The binder covers a patch of β-strands and neighboring loops on an LppP/LprE family lipoprotein from Mycobacterium. It is a nanobody of 122 residues, numbered sequentially along the chain rather than by an antibody convention. All structures and all gains or losses in binding described here are computed, and none has been checked by measurement.

Target sequence: MRQSIAAVPIEVPGSNWVEIARGHTRKCRLYWVQIIPTIASESTPQQLLFFDRNTPLGSPTPDPKPYITVLPPGDDTVTVQYRWRVGGDPECCPSGMGTVRFQIGLDGKLKALGPIPHS

Starting nanobody: QVQLVESGGGLVQAGGSLRLSCAASGSILSLIIIGWYRQAPGKQRELVAVIVNSRKIDYADSVEGRSTISSDNAKNTVYLQLSSLKPEDTAVYYCNALLRRPSGNGGFGAYWGQGTQVTVSS

Modelled complex:
Amino acid sequence: MRQSIAAVPIEVPGSNWVEIARGHTRKCRLYWVQIIPTIASESTPQQLLFFDRNTPLGSPTPDPKPYITVLPPGDDTVTVQYRWRVGGDPECCPSGMGTVRFQIGLDGKLKALGPIPHS
Amino acid sequence: QVQLVESGGGLVQAGGSLRLSCAASGSILSLIIIGWYRQAPGKQRELVAVIVNSRKIDYADSVEGRSTISSDNAKNTVYLQLSSLKPEDTAVYYCNALLRRPSGNGGFGAYWGQGTQVTVSS
């Protein structure tokens, strides 16, 4: 997991990615790690890294996104809530919201069970 | 809300040491990130040292081995011990805290102190 974090490109100068949360599905196969830059703001970019136990599956989006929440797990799914600012929303208070579930597909790769919101 | 106040800056000779303090008005046990950043004139603000999730410490390469970050929960205070100081360490040092919002919207509250000047003479 540590090597996968180090491989993520970082656009915030003078900053590193750090893990702030992790979890897994109830069946203990699909794992996730949530990372943010050490120099962070209210809307700081965040990234998720998924693992088949210890085998990297990559990130769900090519670029980091702000306002990520990982919801309580299913048996073999991870539910991710994304939010975004709409119109004149203040930075604290994004009103856009969408969810997507992830699982390990039959091919052993990360599979989204629907469109990634606001992607 | 968290309010942060830095102290302990000043003028010091190269090779010397300083201990910076960051006093917080709220509990620092629930913070995601708390630590120290610095900015020299005309340069971007950069990481110095942070405590993540009250247990993981991350140092910038430029200060690793010459700095120690620690906390005193009874005093609600985070410290940065700087040693073997070089003129390149001259900057305003800022304390920063990041916490999750109670609303659970995936965003953060971010709080900065006013900064304390560190000047290292050759």

Each candidate makes one substitution in the incumbent, the best design so far, and is compared with it.

What does p.Gly106Ser do in the nanobody's CDR3 loop?

Prediction: Binding is weaker. The glycine backbone hydrogen-bonds to target Gln46 and Thr69, whereas serine loses both bonds and only grazes Tyr67, Ile68, Thr69 and Arg83. Even a small side chain seems to keep the loop from settling here, so glycine stays.

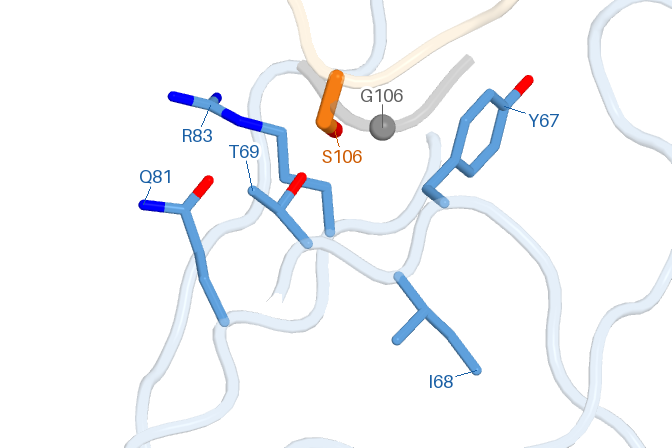
p.Gly106Ser near target Tyr67, Ile68 and Thr69, with the old residue gray, the new one orange and target residues blue. The close-ups each come from a single predicted structure, whose polar contacts are dashed; the description keeps to bonds found in a majority of the models.

How does p.Phe108Val, also in CDR3, fare?

Prediction: The calculation strongly disfavors it. Phenylalanine packs against target Ile20, Ile36, Thr44 and Gln46. Valine keeps the backbone hydrogen bond to target Glu42 but packs only against Ile36, and binder residues 33, 47 and 101 also lose contacts. Valine is probably too small to span this surface, and the incumbent stands.

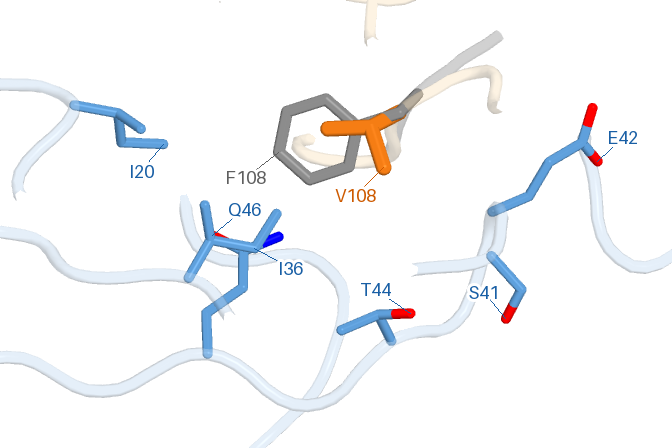
p.Phe108Val with target Ile20, Ile36, Thr44 and Gln46.

What about p.Leu98Lys, near the start of CDR3?

Prediction: Affinity decreases sharply. Leucine rests against target Ala40, but with lysine the complex cannot be modelled reliably. A charge is plausibly costly in this nonpolar contact, and leucine is kept.

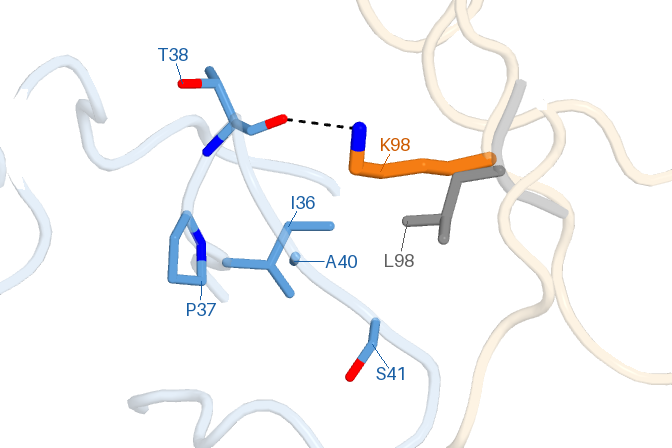
p.Leu98Lys beside target Ile36, Ala40 and Ser41.

Does p.Asp58Thr in CDR2 change anything?

Prediction: Binding is about the same. Aspartate only brushes target Asn16, Val18 and Thr38, and threonine makes no lasting contact, while binder Trp112 gains packing against target Ile39. There seems little to lose at this position, and the incumbent remains.

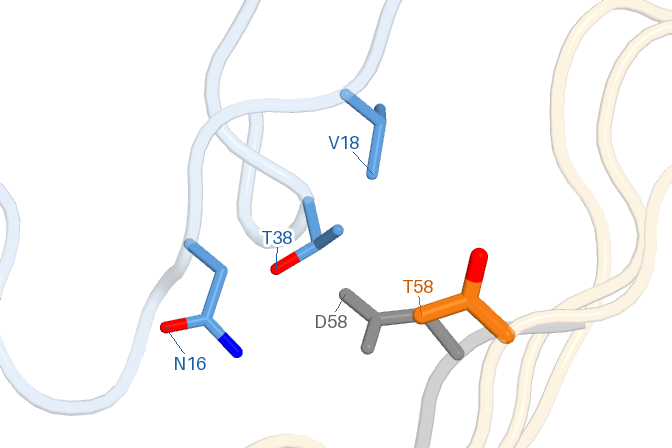
p.Asp58Thr near target Asn16, Val18 and Thr38.

What follows from p.Val52Asp, elsewhere in CDR2?

Prediction: Binding is much weaker. Binder Val52 packs against Val18 on a target strand, and aspartate leaves the nanobody without a dependable placement. Covering a carboxylate with a hydrophobic surface is a likely penalty, so valine stays.

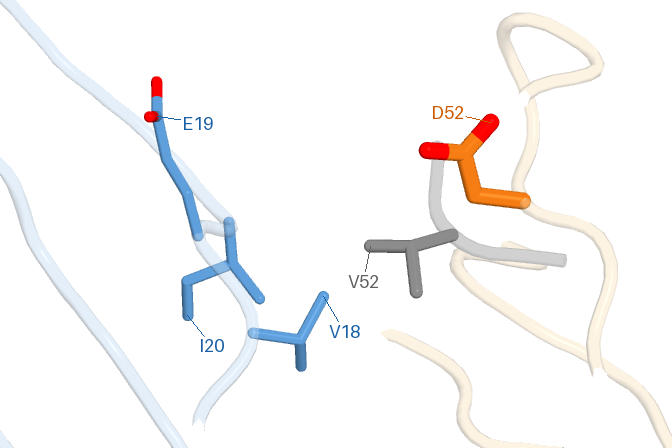
p.Val52Asp with target Val18, Glu19 and Ile20.

Back in CDR3, how is p.Gly106Thr received?

Prediction: It is heavily disfavored. Where glycine bonds to target Gln46 and Thr69, threonine yields no trustworthy model of the complex. Its branched side chain presumably crowds the site or restricts the backbone more than serine does, and it is discarded.

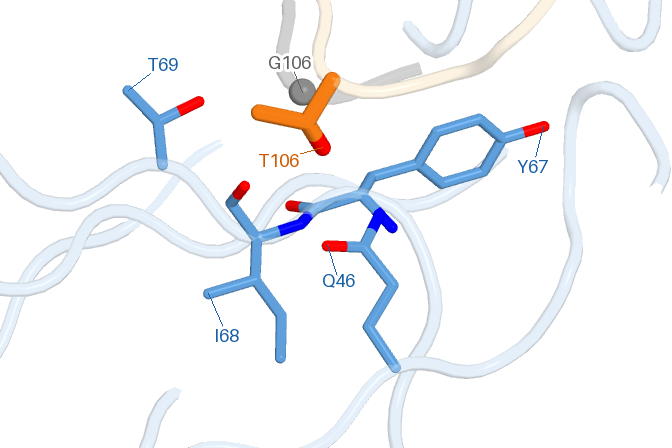
p.Gly106Thr near target Gln46, Tyr67 and Thr69.

What happens with p.Val52Trp in CDR2?

Prediction: Affinity falls steeply. Valine's contact with target Val18 gives way to an uncertain binding arrangement. Taken with the aspartate result, this suggests that the position needs a side chain both nonpolar and compact, and valine is retained.

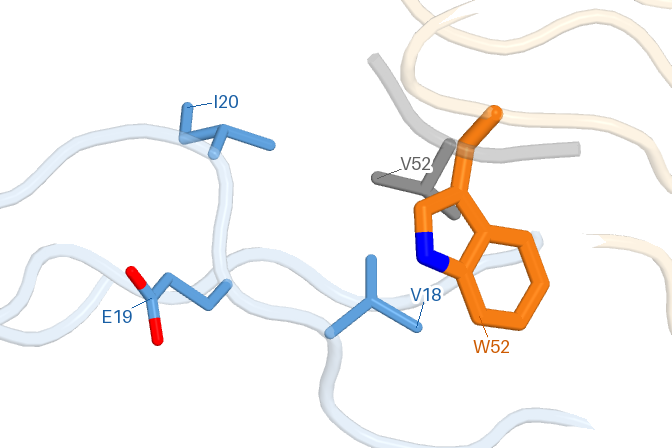
p.Val52Trp beside target Val18, Glu19 and Ile20.

Where does p.Gly107Leu, in CDR3, leave the design?

Prediction: Affinity decreases. Glycine lies lightly against target Glu42 and Tyr67, while leucine packs against Tyr67 and Pro94. However, binder Leu98 loses target Ala40, and binder Arg101 and Asn105 both lose target Cys92. The added bulk appears to displace the rest of the loop, and the incumbent holds.

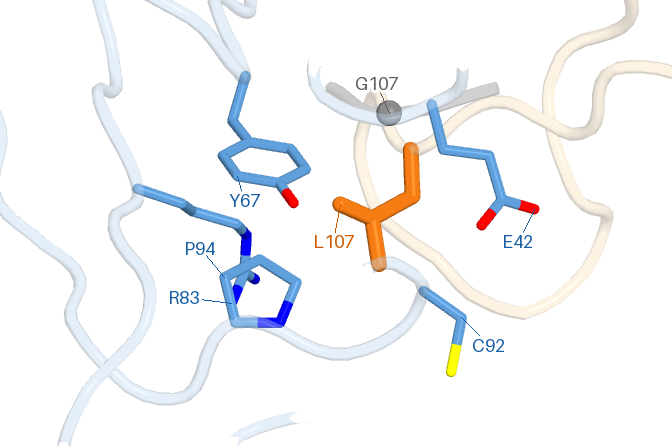
p.Gly107Leu with target Tyr67, Cys92 and Pro94.

What comes of p.Ile33Leu in CDR1?

Prediction: The calculation favors it, and this candidate becomes the incumbent. Isoleucine packs against target Ile36, whereas leucine only skims Thr38. The contacts do not explain the gain, though moving the side chain's branch point may ease the local fit.

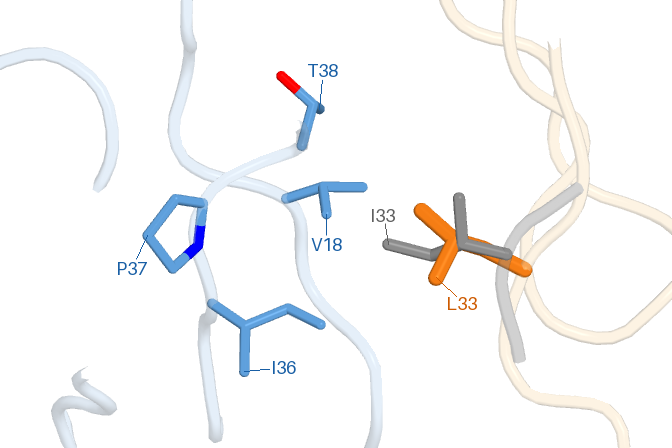
p.Ile33Leu near target Ile36 and Thr38.

And next door, what of p.Ile32Val?

Prediction: Binding is stronger, so valine is carried forward alongside Leu33. Both side chains pack against target Ile20, and binder Asp58 now packs against target Val18. Losing one carbon may let the nanobody sit closer to this strand while preserving the hydrophobic contact.

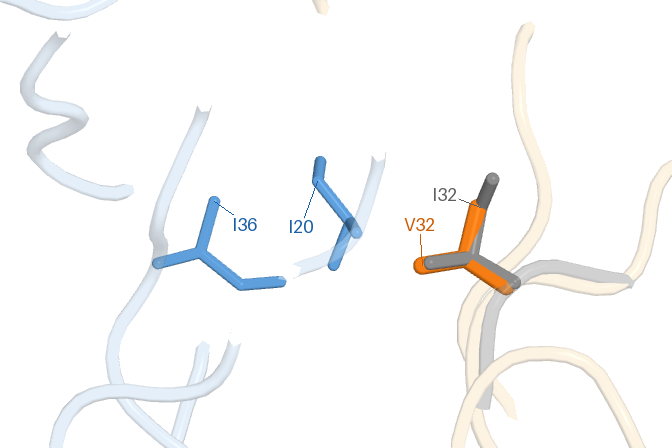
p.Ile32Val with target Ile20 and Ile36.

How does the calculation treat p.Gly109Lys in CDR3?

Prediction: Affinity increases, and lysine joins the incumbent. Glycine has no persistent contact, but lysine forms a salt bridge with target Glu42, and binder Ala110 gains a backbone hydrogen bond to the same residue. These additions apparently outweigh two losses: the backbone bond from binder Leu47 to target Gly14, and the packing of binder Leu98 against target Ala40.

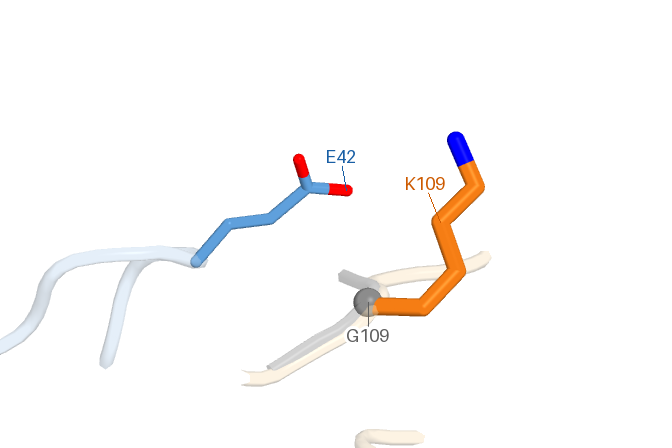
p.Gly109Lys beside target Glu42.

What is the effect of p.Phe108Tyr, one position earlier?

Prediction: Binding is weaker. Tyrosine keeps the packing against target Ile20, Thr44 and Gln46 and the backbone bond to Glu42, and it adds a hydrogen bond to Gln46. Yet it loses target Ile36, which binder Leu33 now contacts. The hydroxyl may shift the ring from its best seat, so phenylalanine stays.

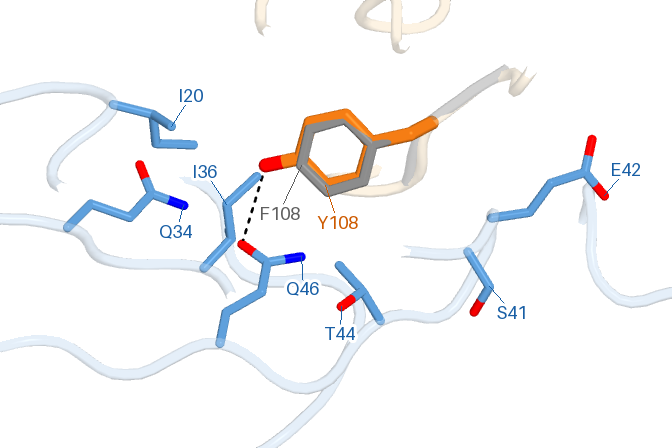
p.Phe108Tyr with target Ile20, Ile36, Thr44 and Gln46.

How does p.Arg101Tyr in CDR3 compare?

Prediction: It is disfavored. Both residues pack against target Cys92, but only arginine forms a salt bridge with Glu42. Binder Ala110 also loses its bond to that glutamate, although binder Leu98 regains target Ala40. Positive charge seems useful here even with Lys109 present, and arginine is kept.

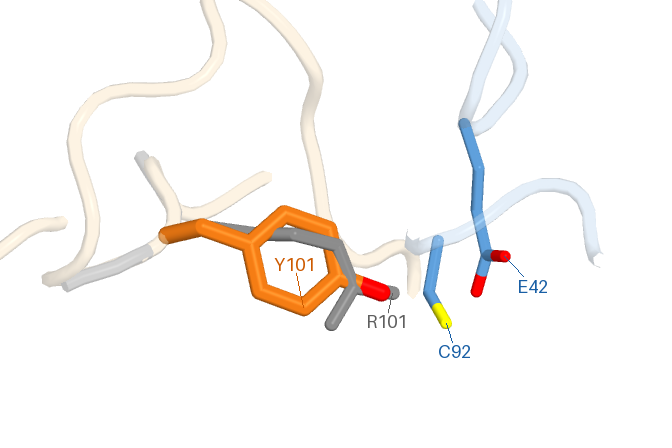
p.Arg101Tyr near target Glu42 and Cys92.

What does p.Gly106Pro do in the same loop?

Prediction: Affinity drops substantially. Proline packs against target Tyr67, Arg83 and Pro94 but forfeits glycine's bonds to Gln46 and Thr69. Binder Gly104, Val50 and Asp58 also lose contacts, while Leu47 regains one. Like serine and threonine, proline probably prevents the close backbone fit that glycine allows, so it is set aside.

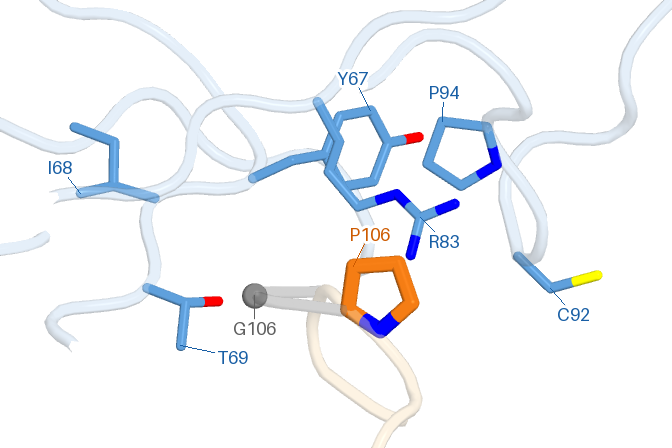
p.Gly106Pro with target Tyr67, Thr69, Arg83 and Pro94.

Does p.Arg100Lys in CDR3 make a difference?

Prediction: Binding is essentially unchanged. Arginine hydrogen-bonds to the backbone of target Ile20, and lysine has no stable contact. That bond therefore looks dispensable, but with nothing gained the incumbent keeps arginine.

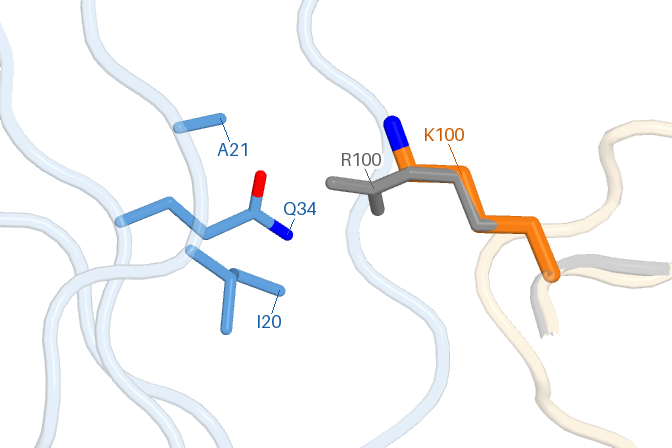
p.Arg100Lys near target Ile20, Ala21 and Gln34.

How does p.Leu98Asn, two positions earlier, turn out?

Prediction: Affinity decreases. Leucine now only brushes target Ile36, Ala40 and Ser41, and asparagine brushes the latter two. Binder Phe108 loses target Gln46 and binder Ala110 loses its bond to target Glu42, though binder Leu33 picks up target Ile36. Together with the lysine result, this suggests that a nonpolar residue here supports CDR3, and leucine remains.

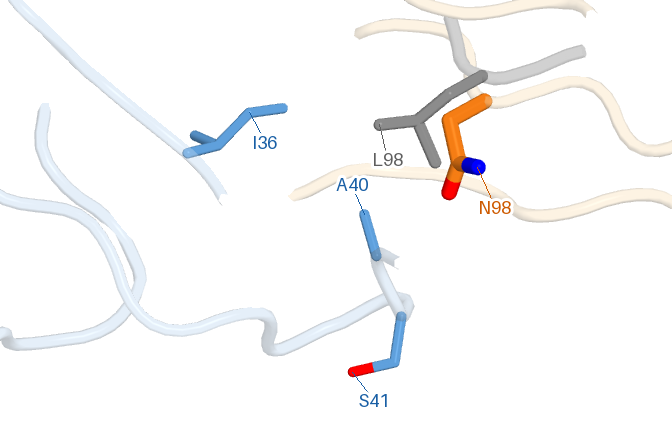
p.Leu98Asn beside target Ile36, Ala40 and Ser41.

What results from p.Arg100Gly in CDR3?

Prediction: The calculation disfavors it. Glycine loses the bond to target Ile20, but so does lysine, without penalty. Here binder Val50, Asn53 and Asp58 also lose contacts, while Leu47 and Leu98 regain theirs. A long or positive side chain may help position the nanobody, or glycine may loosen the loop, and arginine stays.

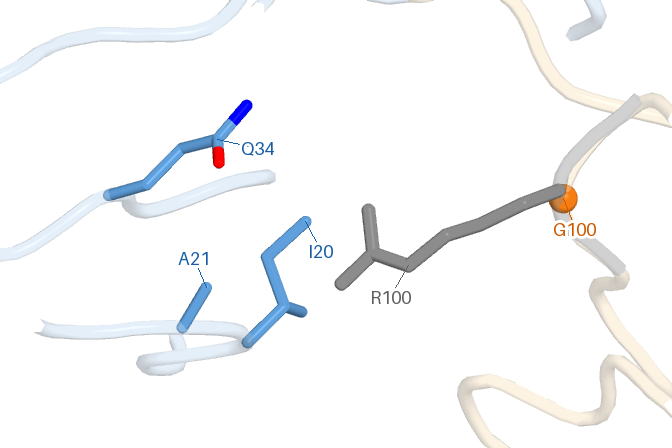
p.Arg100Gly near target Ile20, Ala21 and Gln34.

What does p.Asp58Thr in CDR2 do on the current incumbent?

Prediction: Affinity again shows no clear change. Aspartate now hydrogen-bonds to target Asn16 and packs against Val18 and Thr38, while threonine merely grazes Val18. These contacts seem to add little net benefit, and the incumbent is retained.

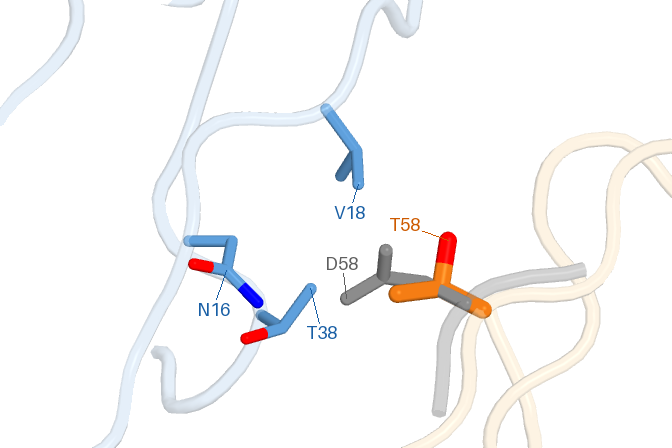
p.Asp58Thr with target Asn16, Val18 and Thr38.

The best design overall is p.Ile32Val + p.Ile33Leu + p.Gly109Lys. Its predicted binding is much stronger than that of the starting nanobody, and its interface is modelled with confidence.

Final nanobody: QVQLVESGGGLVQAGGSLRLSCAASGSILSLVLIGWYRQAPGKQRELVAVIVNSRKIDYADSVEGRSTISSDNAKNTVYLQLSSLKPEDTAVYYCNALLRRPSGNGGFKAYWGQGTQVTVSS

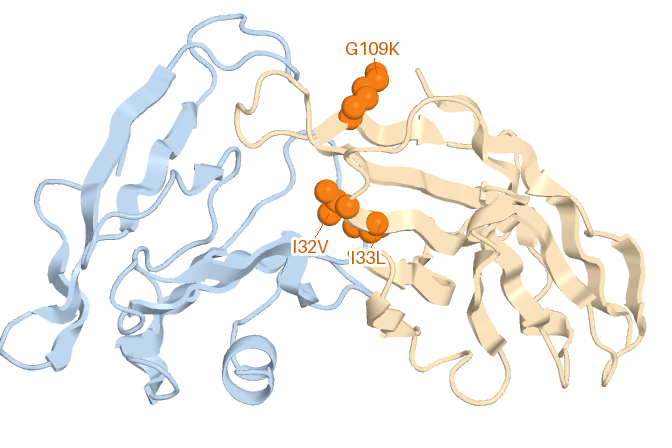
The whole final complex, with the target pale blue, the binder pale orange and the side chains that differ from the start shown as orange spheres.

For this target, the predictions favor compact nonpolar residues against the strand bearing Val18 and Ile20, supplied by binder Val52 and Val32, with leucine at binder positions 33 and 98. They favor phenylalanine at binder position 108, spanning target Ile20, Ile36, Thr44 and Gln46, and positive charges at binder positions 101 and 109 to pair with target Glu42. Glycine is preferred at binder positions 106 and 107, where the loop approaches target Gln46, Tyr67 and Thr69. Binder position 100 accepts arginine or lysine, and position 58 accepts aspartate or threonine.

In the binder, the calculations argue against negative charge or great bulk at 52, polar residues at 98, glycine at 100, and a smaller side chain or added hydroxyl at 108. They also disfavor added bulk at 106 and 107, where even new packing comes at the expense of the hydrogen bonds that tie CDR3 to the target.